# Editing a minibinder against a polyketide cyclase

How can a helical binder grip a site that offers mostly nonpolar side chains, many of them on loops? The target, a polyketide cyclase from Gammaproteobacteria, presents loop residues P56, P78, F79, F106 and L107 beside helical L110, F111, L114 and I115. All the complexes here are models, and every outcome is a prediction drawn from them, not a measurement.

Target sequence: MEFNEKIVIKALPENIYPFYSQVSEWKNWDPDVVYSSIEGDFTQGATGTLKPQKGPEAKIVFTEVTHNKSFTTITKLPFCTITFVHLLEQVGADTEVTHAVNFTGFLSPLFGQLIGKQIKRTLPNTMQGLKKAVEMYNDEQAA

Starting binder, 67 residues: MTPREELIAIYEKAYDEVLNESGTDDPLEKLIEILERFEKYVENGDFSDDIIAEVLIELTKDFVEEL

Here is the predicted structure of the unmutated complex.
């Protein structure tokens, strides 16, 4: 099971990336996050936790972190891995933001039905939450 | 006992343990706990991935239908 959402945010990648790197603050812009944390620096190999609005608390592992560009996490379930990709691509003065979700492993059809449908339903709200938070912050700085 | 019968017994053991020990009523959390125990029990590699897959598909059908 694989899906993504894209949105254009009126900000440069360097003005969006801090919203990703401040992991404990994700609940402030992502309506699906109850709480989240990271152990240590926002870098490849870090571990953390995330509690979604619906479903159990999950351990997350940061498998890729690229400053001002992207980060990727995985959550391991029995016989299934969920991969979350976050990509910032500059387009002029704006940024095209992609959040992609991929279920792999033998039980990916099972967990795609049980978990993936809910994530797919809420992902557009996550994208809008990020856009609103970033653009509101940028407007305040310009004022 | 065939490999299939062994895997079913392992799943039933994990299922019974979670029913007796779990503090949650959430069906998804229970299923994850059951499957985590099952994975640990079969981790030694005595079973092929194909037979594990076949057994798990059959045993988890009811959770998909209920959810």
């Amino acid at each position: 099971m694989e899906f993504n959402e894209k949105i254009v945010i009126k900000a440069l990648p360097e003005n969006i990336y801090p919203f990703y790197s401040q992991v404990s603050e994700w609940k402030n812009w992502d309506p699906d996050v109850v709480y989240s944390s990271i152990e240590g620096d926002f870098t490849q190999g870090a571990t953390g936790t995330l509690k979604p609005q619906k479903g159990p608390e999950a351990k997350i592992v940061f498998t890729e972190v690229t400053h001002n560009k992207s980060f990727t996490t995985i959550t391991k379930l029995p016989f299934c891995t969920i991969t979350f990709v976050h990509l910032l691509e500059q387009v002029g003065a704006d940024t095209e933001v992609t959040h992609a979700v991929n279920f792999t492993g033998f039980l990916s059809p099972l967990f795609g039905q049980l978990i993936g449908k809910q994530i797919k339903r809420t992902l557009p709200n996550t994208m809008q939450g990020l856009k609103k938070a970033v653009e509101m912050y940028n407007d305040e700085q310009a004022a | 006992m065939t490999p299939r019968e062994e895997l079913i017994a392992i799943y039933e053991k994990a299922y019974d343990e979670v029913l007796n020990e779990s503090g949650t009523d959430d069906p998804l959390e229970k299923l994850i706990e059951i499957l985590e125990r099952f994975e640990k029990y079969v981790e030694n590699g005595d079973f092929s991935d194909d037979i594990i897959a076949e057994v798990l598909i059959e045993l988890t059908k009811d959770f998909v239908e209920e959810l």

Each candidate is made from the best design so far, called the parent, and compared with it. Edited positions always belong to the binder.

## L to P at position 35

L35, in binder helix 2, rests on target P78, L107 and F111. What happens with proline there?

The predicted loss is large, and the candidate has no reliable bound pose. Proline lacks a backbone NH and leucine's reach, so it probably disturbs both helix and packing.

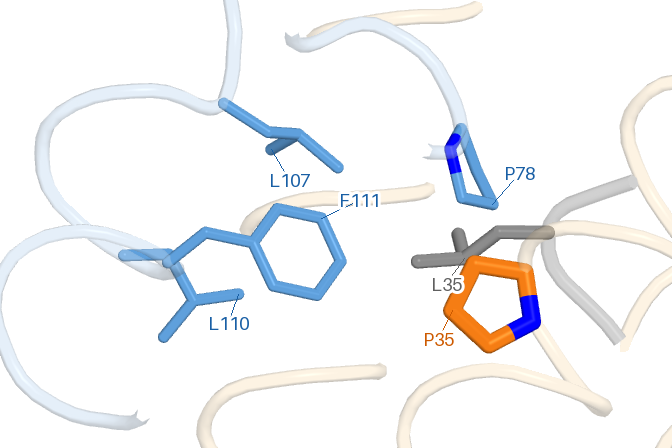
L to P at position 35 beside target P78, L107, L110 and F111, with the old side chain gray, the new one orange and target residues blue. These views use one predicted model apiece and draw its polar contacts as dashes; some don't hold up in repeat predictions, and the text doesn't count them.

## E to H at position 29, L to F at position 67

E29 touches target P56, and the binder's terminal L67 touches target L114. How do rings fare in these places?

The pair is predicted to be neutral, so the parent stays. Both contacts persist, suggesting some freedom of shape here.

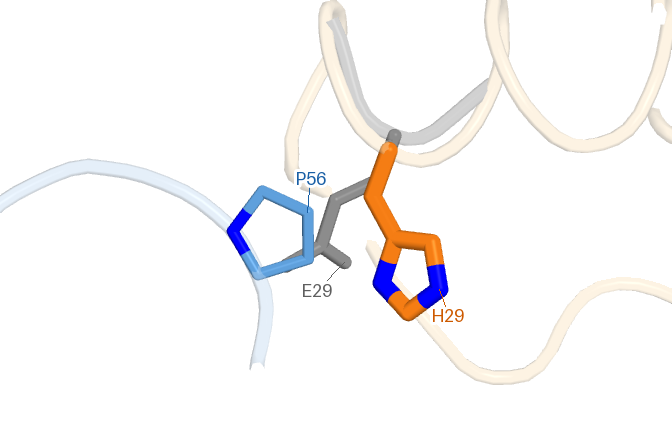
E to H at position 29, with target P56.

## L to M at position 56

L56, in binder helix 3, lies against target F79 and L107. What does unbranched methionine change?

The edit is predicted to be neutral and is dropped. M56 keeps only target L107, while binder E39 gains a hydrogen bond to the target's F79 backbone, perhaps offsetting the lost contact.

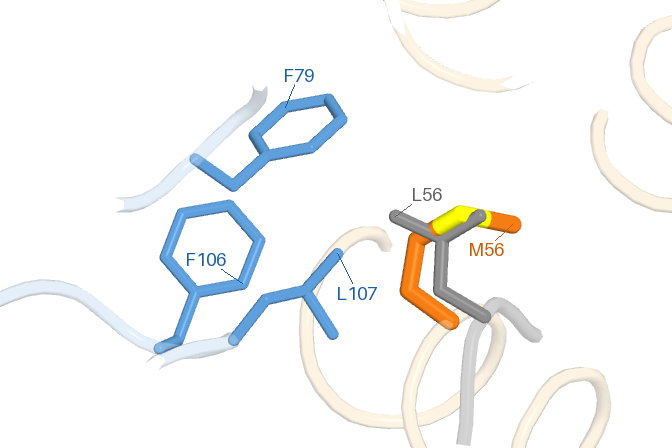
L to M at position 56, with target F79, F106 and L107.

## E to Q at position 29, F to I at position 38

E29 meets target P56, and F38 meets target F79. What follows from removing a charge and a ring?

The prediction is essentially unchanged, as is the parent. Q29 still touches target P56, but I38 has no lasting contact. Binder T60 leaves target L110, while binder E39 and I57 reach target P78 and L107, respectively, which may compensate.

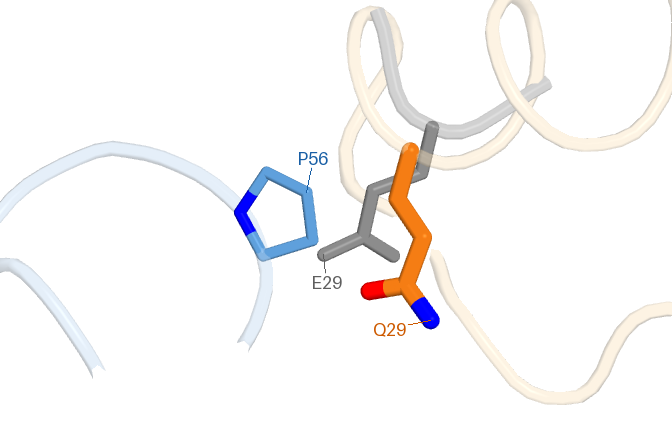
E to Q at position 29, with target P56.

## E to W at position 39

E39 lies against target F79. How does an aromatic neighbor suit that phenylalanine?

This edit is predicted to be strongly deleterious, and no dependable pose emerges. Tryptophan may be too bulky beside the loop, though there are no contacts to confirm this.

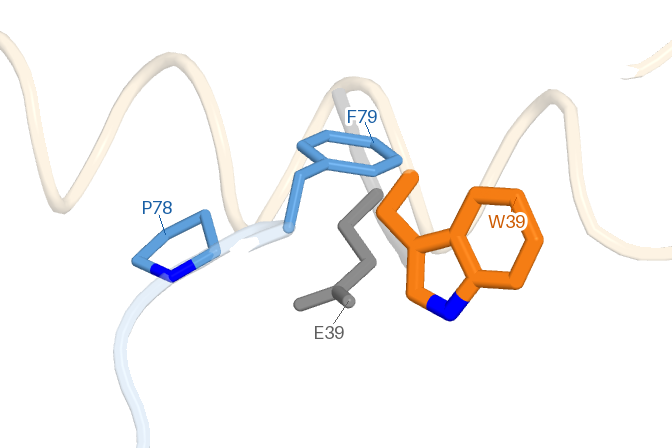
E to W at position 39, with target P78 and F79.

## E to V at position 29, L to Y at position 35, E to V at position 39, I to V at position 52

E29 touches target P56, L35 touches target P78, L107 and F111, and both E39 and I52 touch target F79. What do three valines and a tyrosine do?

They bring a large predicted loss, with no trustworthy pose. Valine's weak helix preference and tyrosine's bulk could both contribute, but no edit can be singled out.

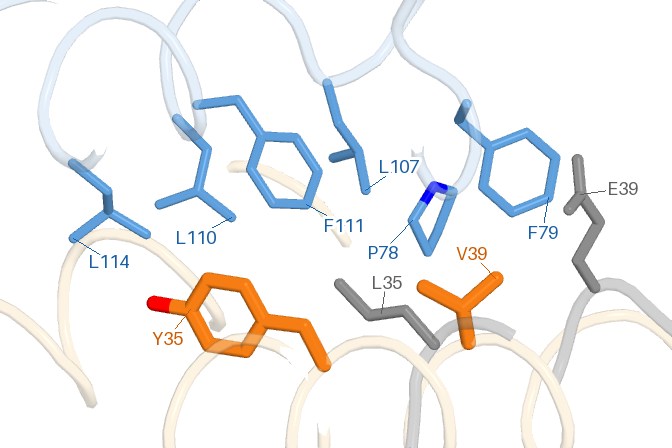
L to Y at position 35 and E to V at position 39, with target P78, F79, L107 and F111 among the residues drawn.

## A to K at position 53

A53 sits against target F106. What is the effect of a long, charged side chain?

The edit is predicted to be beneficial, and this candidate becomes the parent. K53 touches the same residue, so the contacts alone do not explain the gain. Lysine may lay its carbon chain along the ring while its charge stays in water.

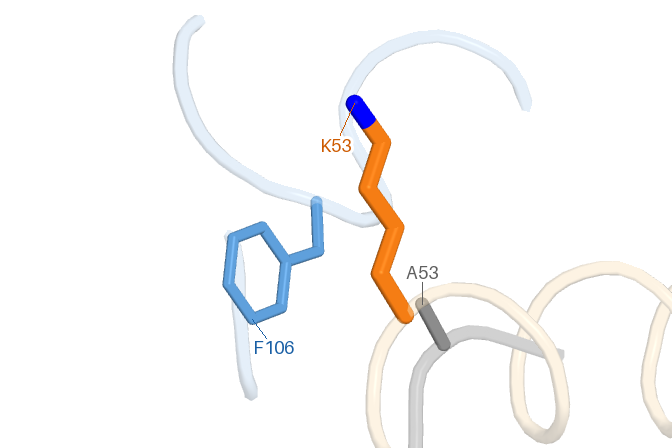
A to K at position 53, with target F106.

## L to R at position 28, L to W at position 35

L28 covers target L114 and I115, and L35 covers target P78, L107 and F111. How do larger replacements fare?

A large loss is predicted. R28 touches target L114 and hydrogen-bonds to its backbone but loses I115. W35 trades target F111 for L110, and binder I52 and T60 lose their contacts. Despite new contacts elsewhere, the leucines probably fit better.

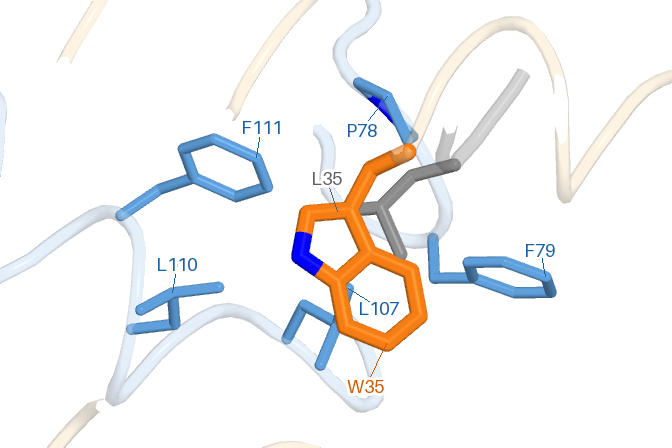
L to W at position 35, with target P78, F79, L107, L110 and F111.

## L to M at position 28, E to R at position 29, K to L at position 53, L to V at position 56

L28 meets target L114 and I115, E29 target P56, K53 target F106, and L56 target F79 and L107. What comes of changing all four?

The set is predicted to be strongly deleterious. R29 and L53 keep their partners, but M28 loses target I115 and V56 loses target F79. Binder I32, L35 and T60 also shed contacts, suggesting looser packing overall.

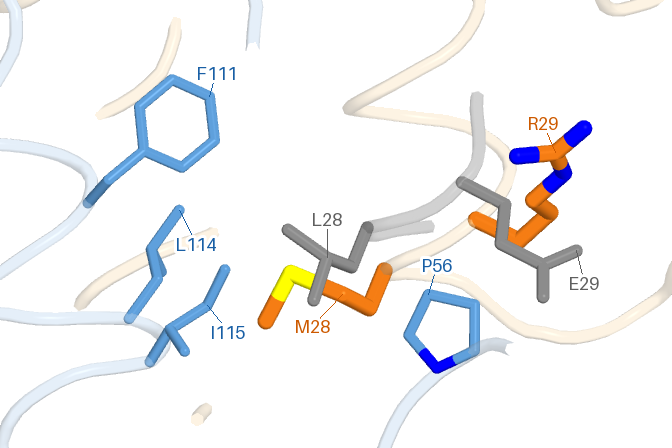
L to M at position 28 and E to R at position 29, with target P56, F111, L114 and I115.

## K to L at position 30, E to D at position 36, I to M at position 52, F to I at position 63

K30 has no stable contact, E36 touches target P78, I52 touches target F79, and F63 grazes target L114. Where does this combination land?

It is predicted to be neutral and is not kept. M52 adds target F106, D36 only brushes target P78, and neither L30 nor I63 engages the target. Gains and losses, here and elsewhere, may cancel.

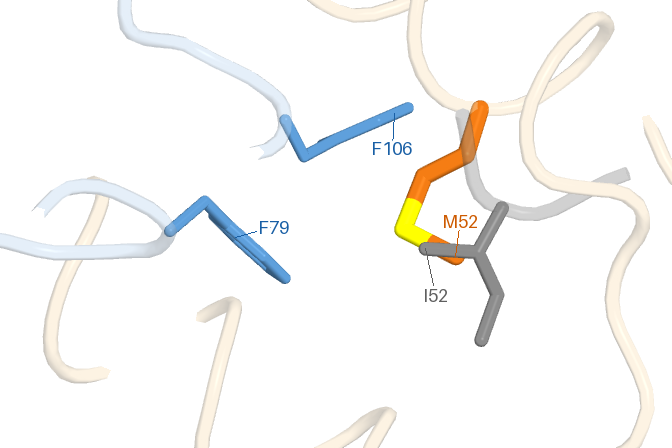
I to M at position 52, with target F79 and F106.

## I to M at position 57

I57 makes no consistent contact with the target. Does methionine make a difference?

The predicted effect is neutral, leaving the parent in place. M57 merely skims target F106, probably too lightly to matter.

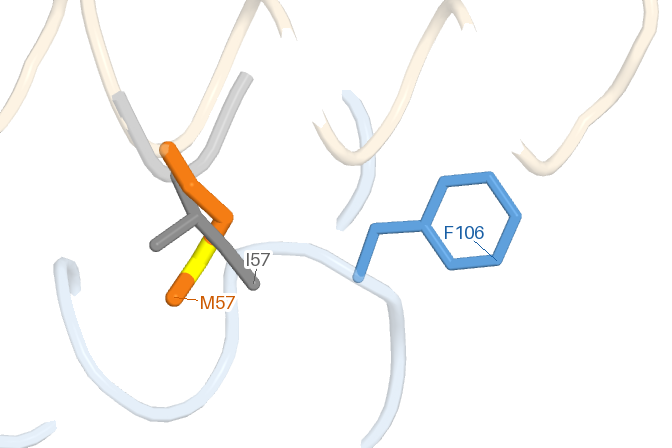
I to M at position 57, with target F106.

## L to D at position 31, L to V at position 35, E to W at position 36, V to L at position 64

L31 grazes target L110 and L114, L35 contacts target P78, L107 and F111, E36 meets target P78, and V64 meets target L110. What is the net result?

It is a large predicted loss. W36 spreads over target K76, L77 and P78, and L64 keeps target L110, but D31 makes no lasting contact. V35 gains target F79 while losing L107 and F111. Shortening this central residue and placing a charge near nonpolar surface are both plausible causes.

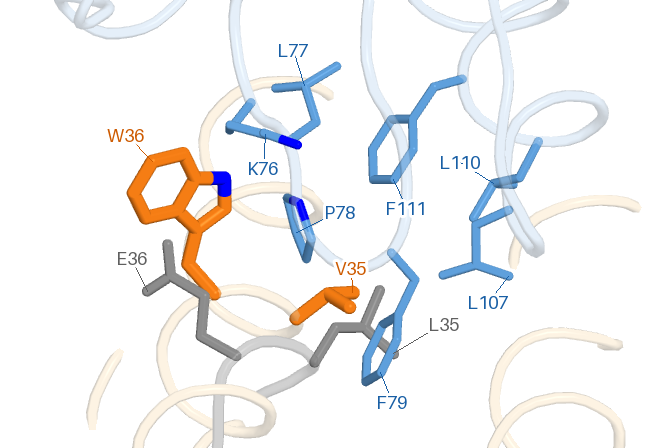
L to V at position 35 and E to W at position 36, with target K76, L77, P78, F79, L107 and F111 among the residues drawn.

## F to V at position 38, I to K at position 52, L to F at position 56, L to I at position 67

F38, I52 and L56 all touch target F79, L56 also touches target L107, and L67 touches target L114. How does this rearrangement fare?

It yields a predicted gain, and all four edits enter the parent. V38, F56 and I67 keep their partners, while K52 turns to target F106. Binder V42 reaches target F79 and binder I57 reaches target L107. Moving a ring from position 38 to 56 may improve the fit, though neither edit is isolated. Binder E39 also hydrogen-bonds to the target's F79 backbone, but does so in several discarded candidates too.

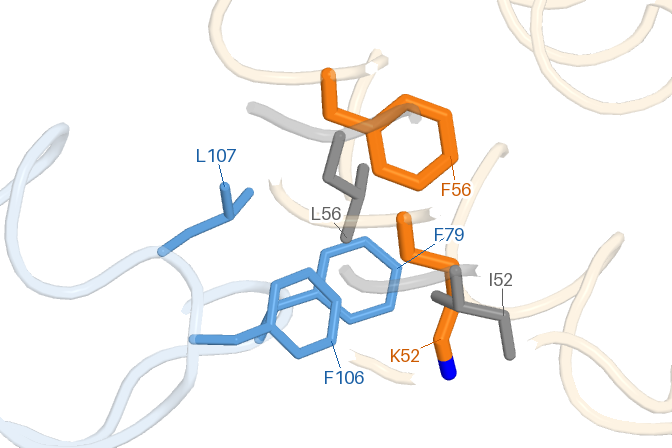
L to F at position 56 and I to K at position 52, with target F79, F106 and L107.

## V to A at position 64

In this parent, V64 rests on target Q113 and L114. What does trimming it do?

The edit is predicted to be deleterious. A64 only brushes target L110 and L114, and binder F56 loses target L107. Valine's bulk probably helps seat helix 3.

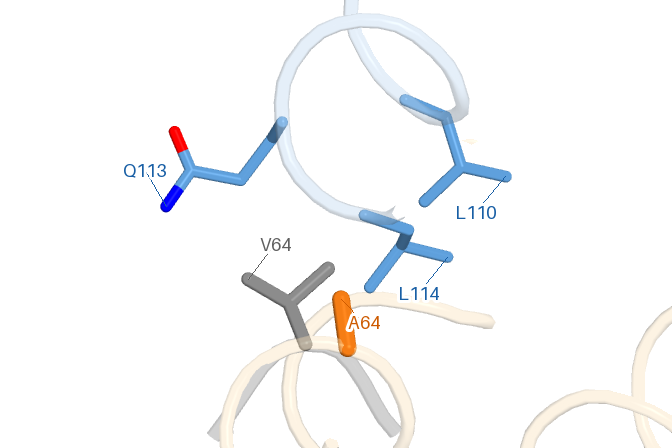
V to A at position 64, with target L110, Q113 and L114.

## D to T at position 49, I to M at position 57

D49 touches target F106, and I57 now touches target L107. What do these edits achieve together?

They are predicted to be beneficial, giving a new parent. T49 stays on target F106, and M57 spans target L107 and L110. Removing a charge beside the ring may help, as may methionine's reach. Methionine alone was neutral in an earlier parent, so the credit remains uncertain.

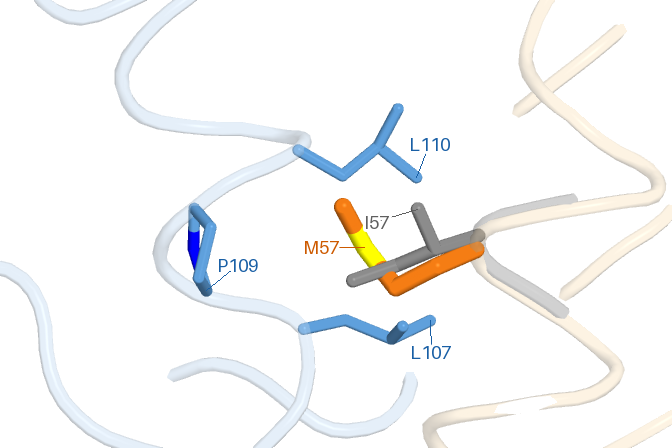
I to M at position 57, with target L107, P109 and L110.

## L to Y at position 35, V to P at position 64

L35 lies on target P78, L107 and F111, and V64 on target L114. How do tyrosine and proline compare?

The pair gives a predicted loss. Y35 exchanges target F111 for F79, P64 has no stable contact, and binder F56 loses target L107. Poorer fit at 35 or a distorted helix 3 could be responsible.

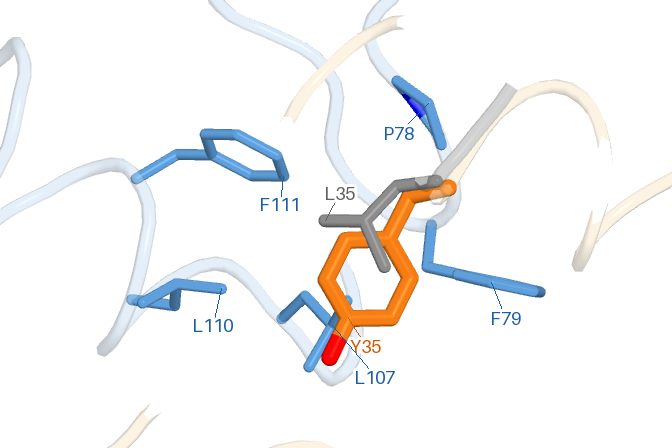
L to Y at position 35, with target P78, F79, L107, L110 and F111.

## What this target wants from a binder

The best design carries V38, T49, K52, K53, F56, M57 and I67. It shows a large predicted gain over the start, with a confidently modeled interface.

Final binder: MTPREELIAIYEKAYDEVLNESGTDDPLEKLIEILERVEKYVENGDFSTDIKKEVFMELTKDFVEEI

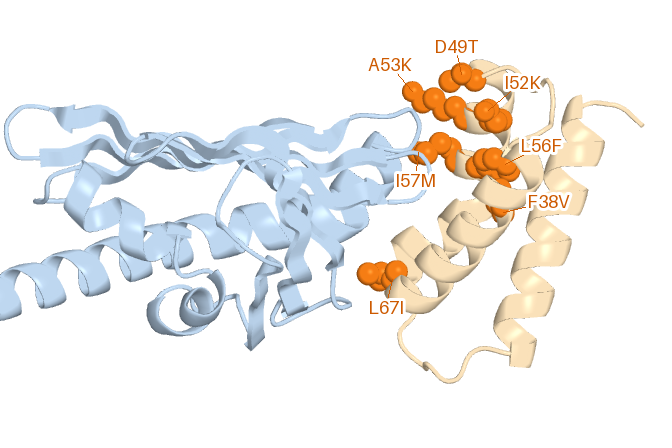
The final complex, with the target pale blue, the binder pale orange and side chains that differ from the start as orange spheres.

On binder helix 2, the predictions favor aliphatic side chains: L28 on target L114 and I115, I32 on target P56, L77 and F111, and L35 on target P78, L107 and F111. Every candidate replacing L28 or L35 fares worse, although only proline at 35 is tested alone. Binder V38, E39 and V42 surround target F79, with the glutamate hydrogen-bonding to its backbone.

On binder helix 3, they favor T49, K52 and K53 around target F106, with the clearest evidence for lysine at 53. Aromatic F56 bridges target F79, F106 and L107, while M57 and T60 cover target L110, and V64 and the terminal I67 cover target L114. Positions 29 and 67 appear fairly tolerant.

The predictions argue against proline in the contact helices, resizing position 35, tryptophan at 39 and alanine at 64. They favor side chains that fit this nonpolar surface over simply adding bulk.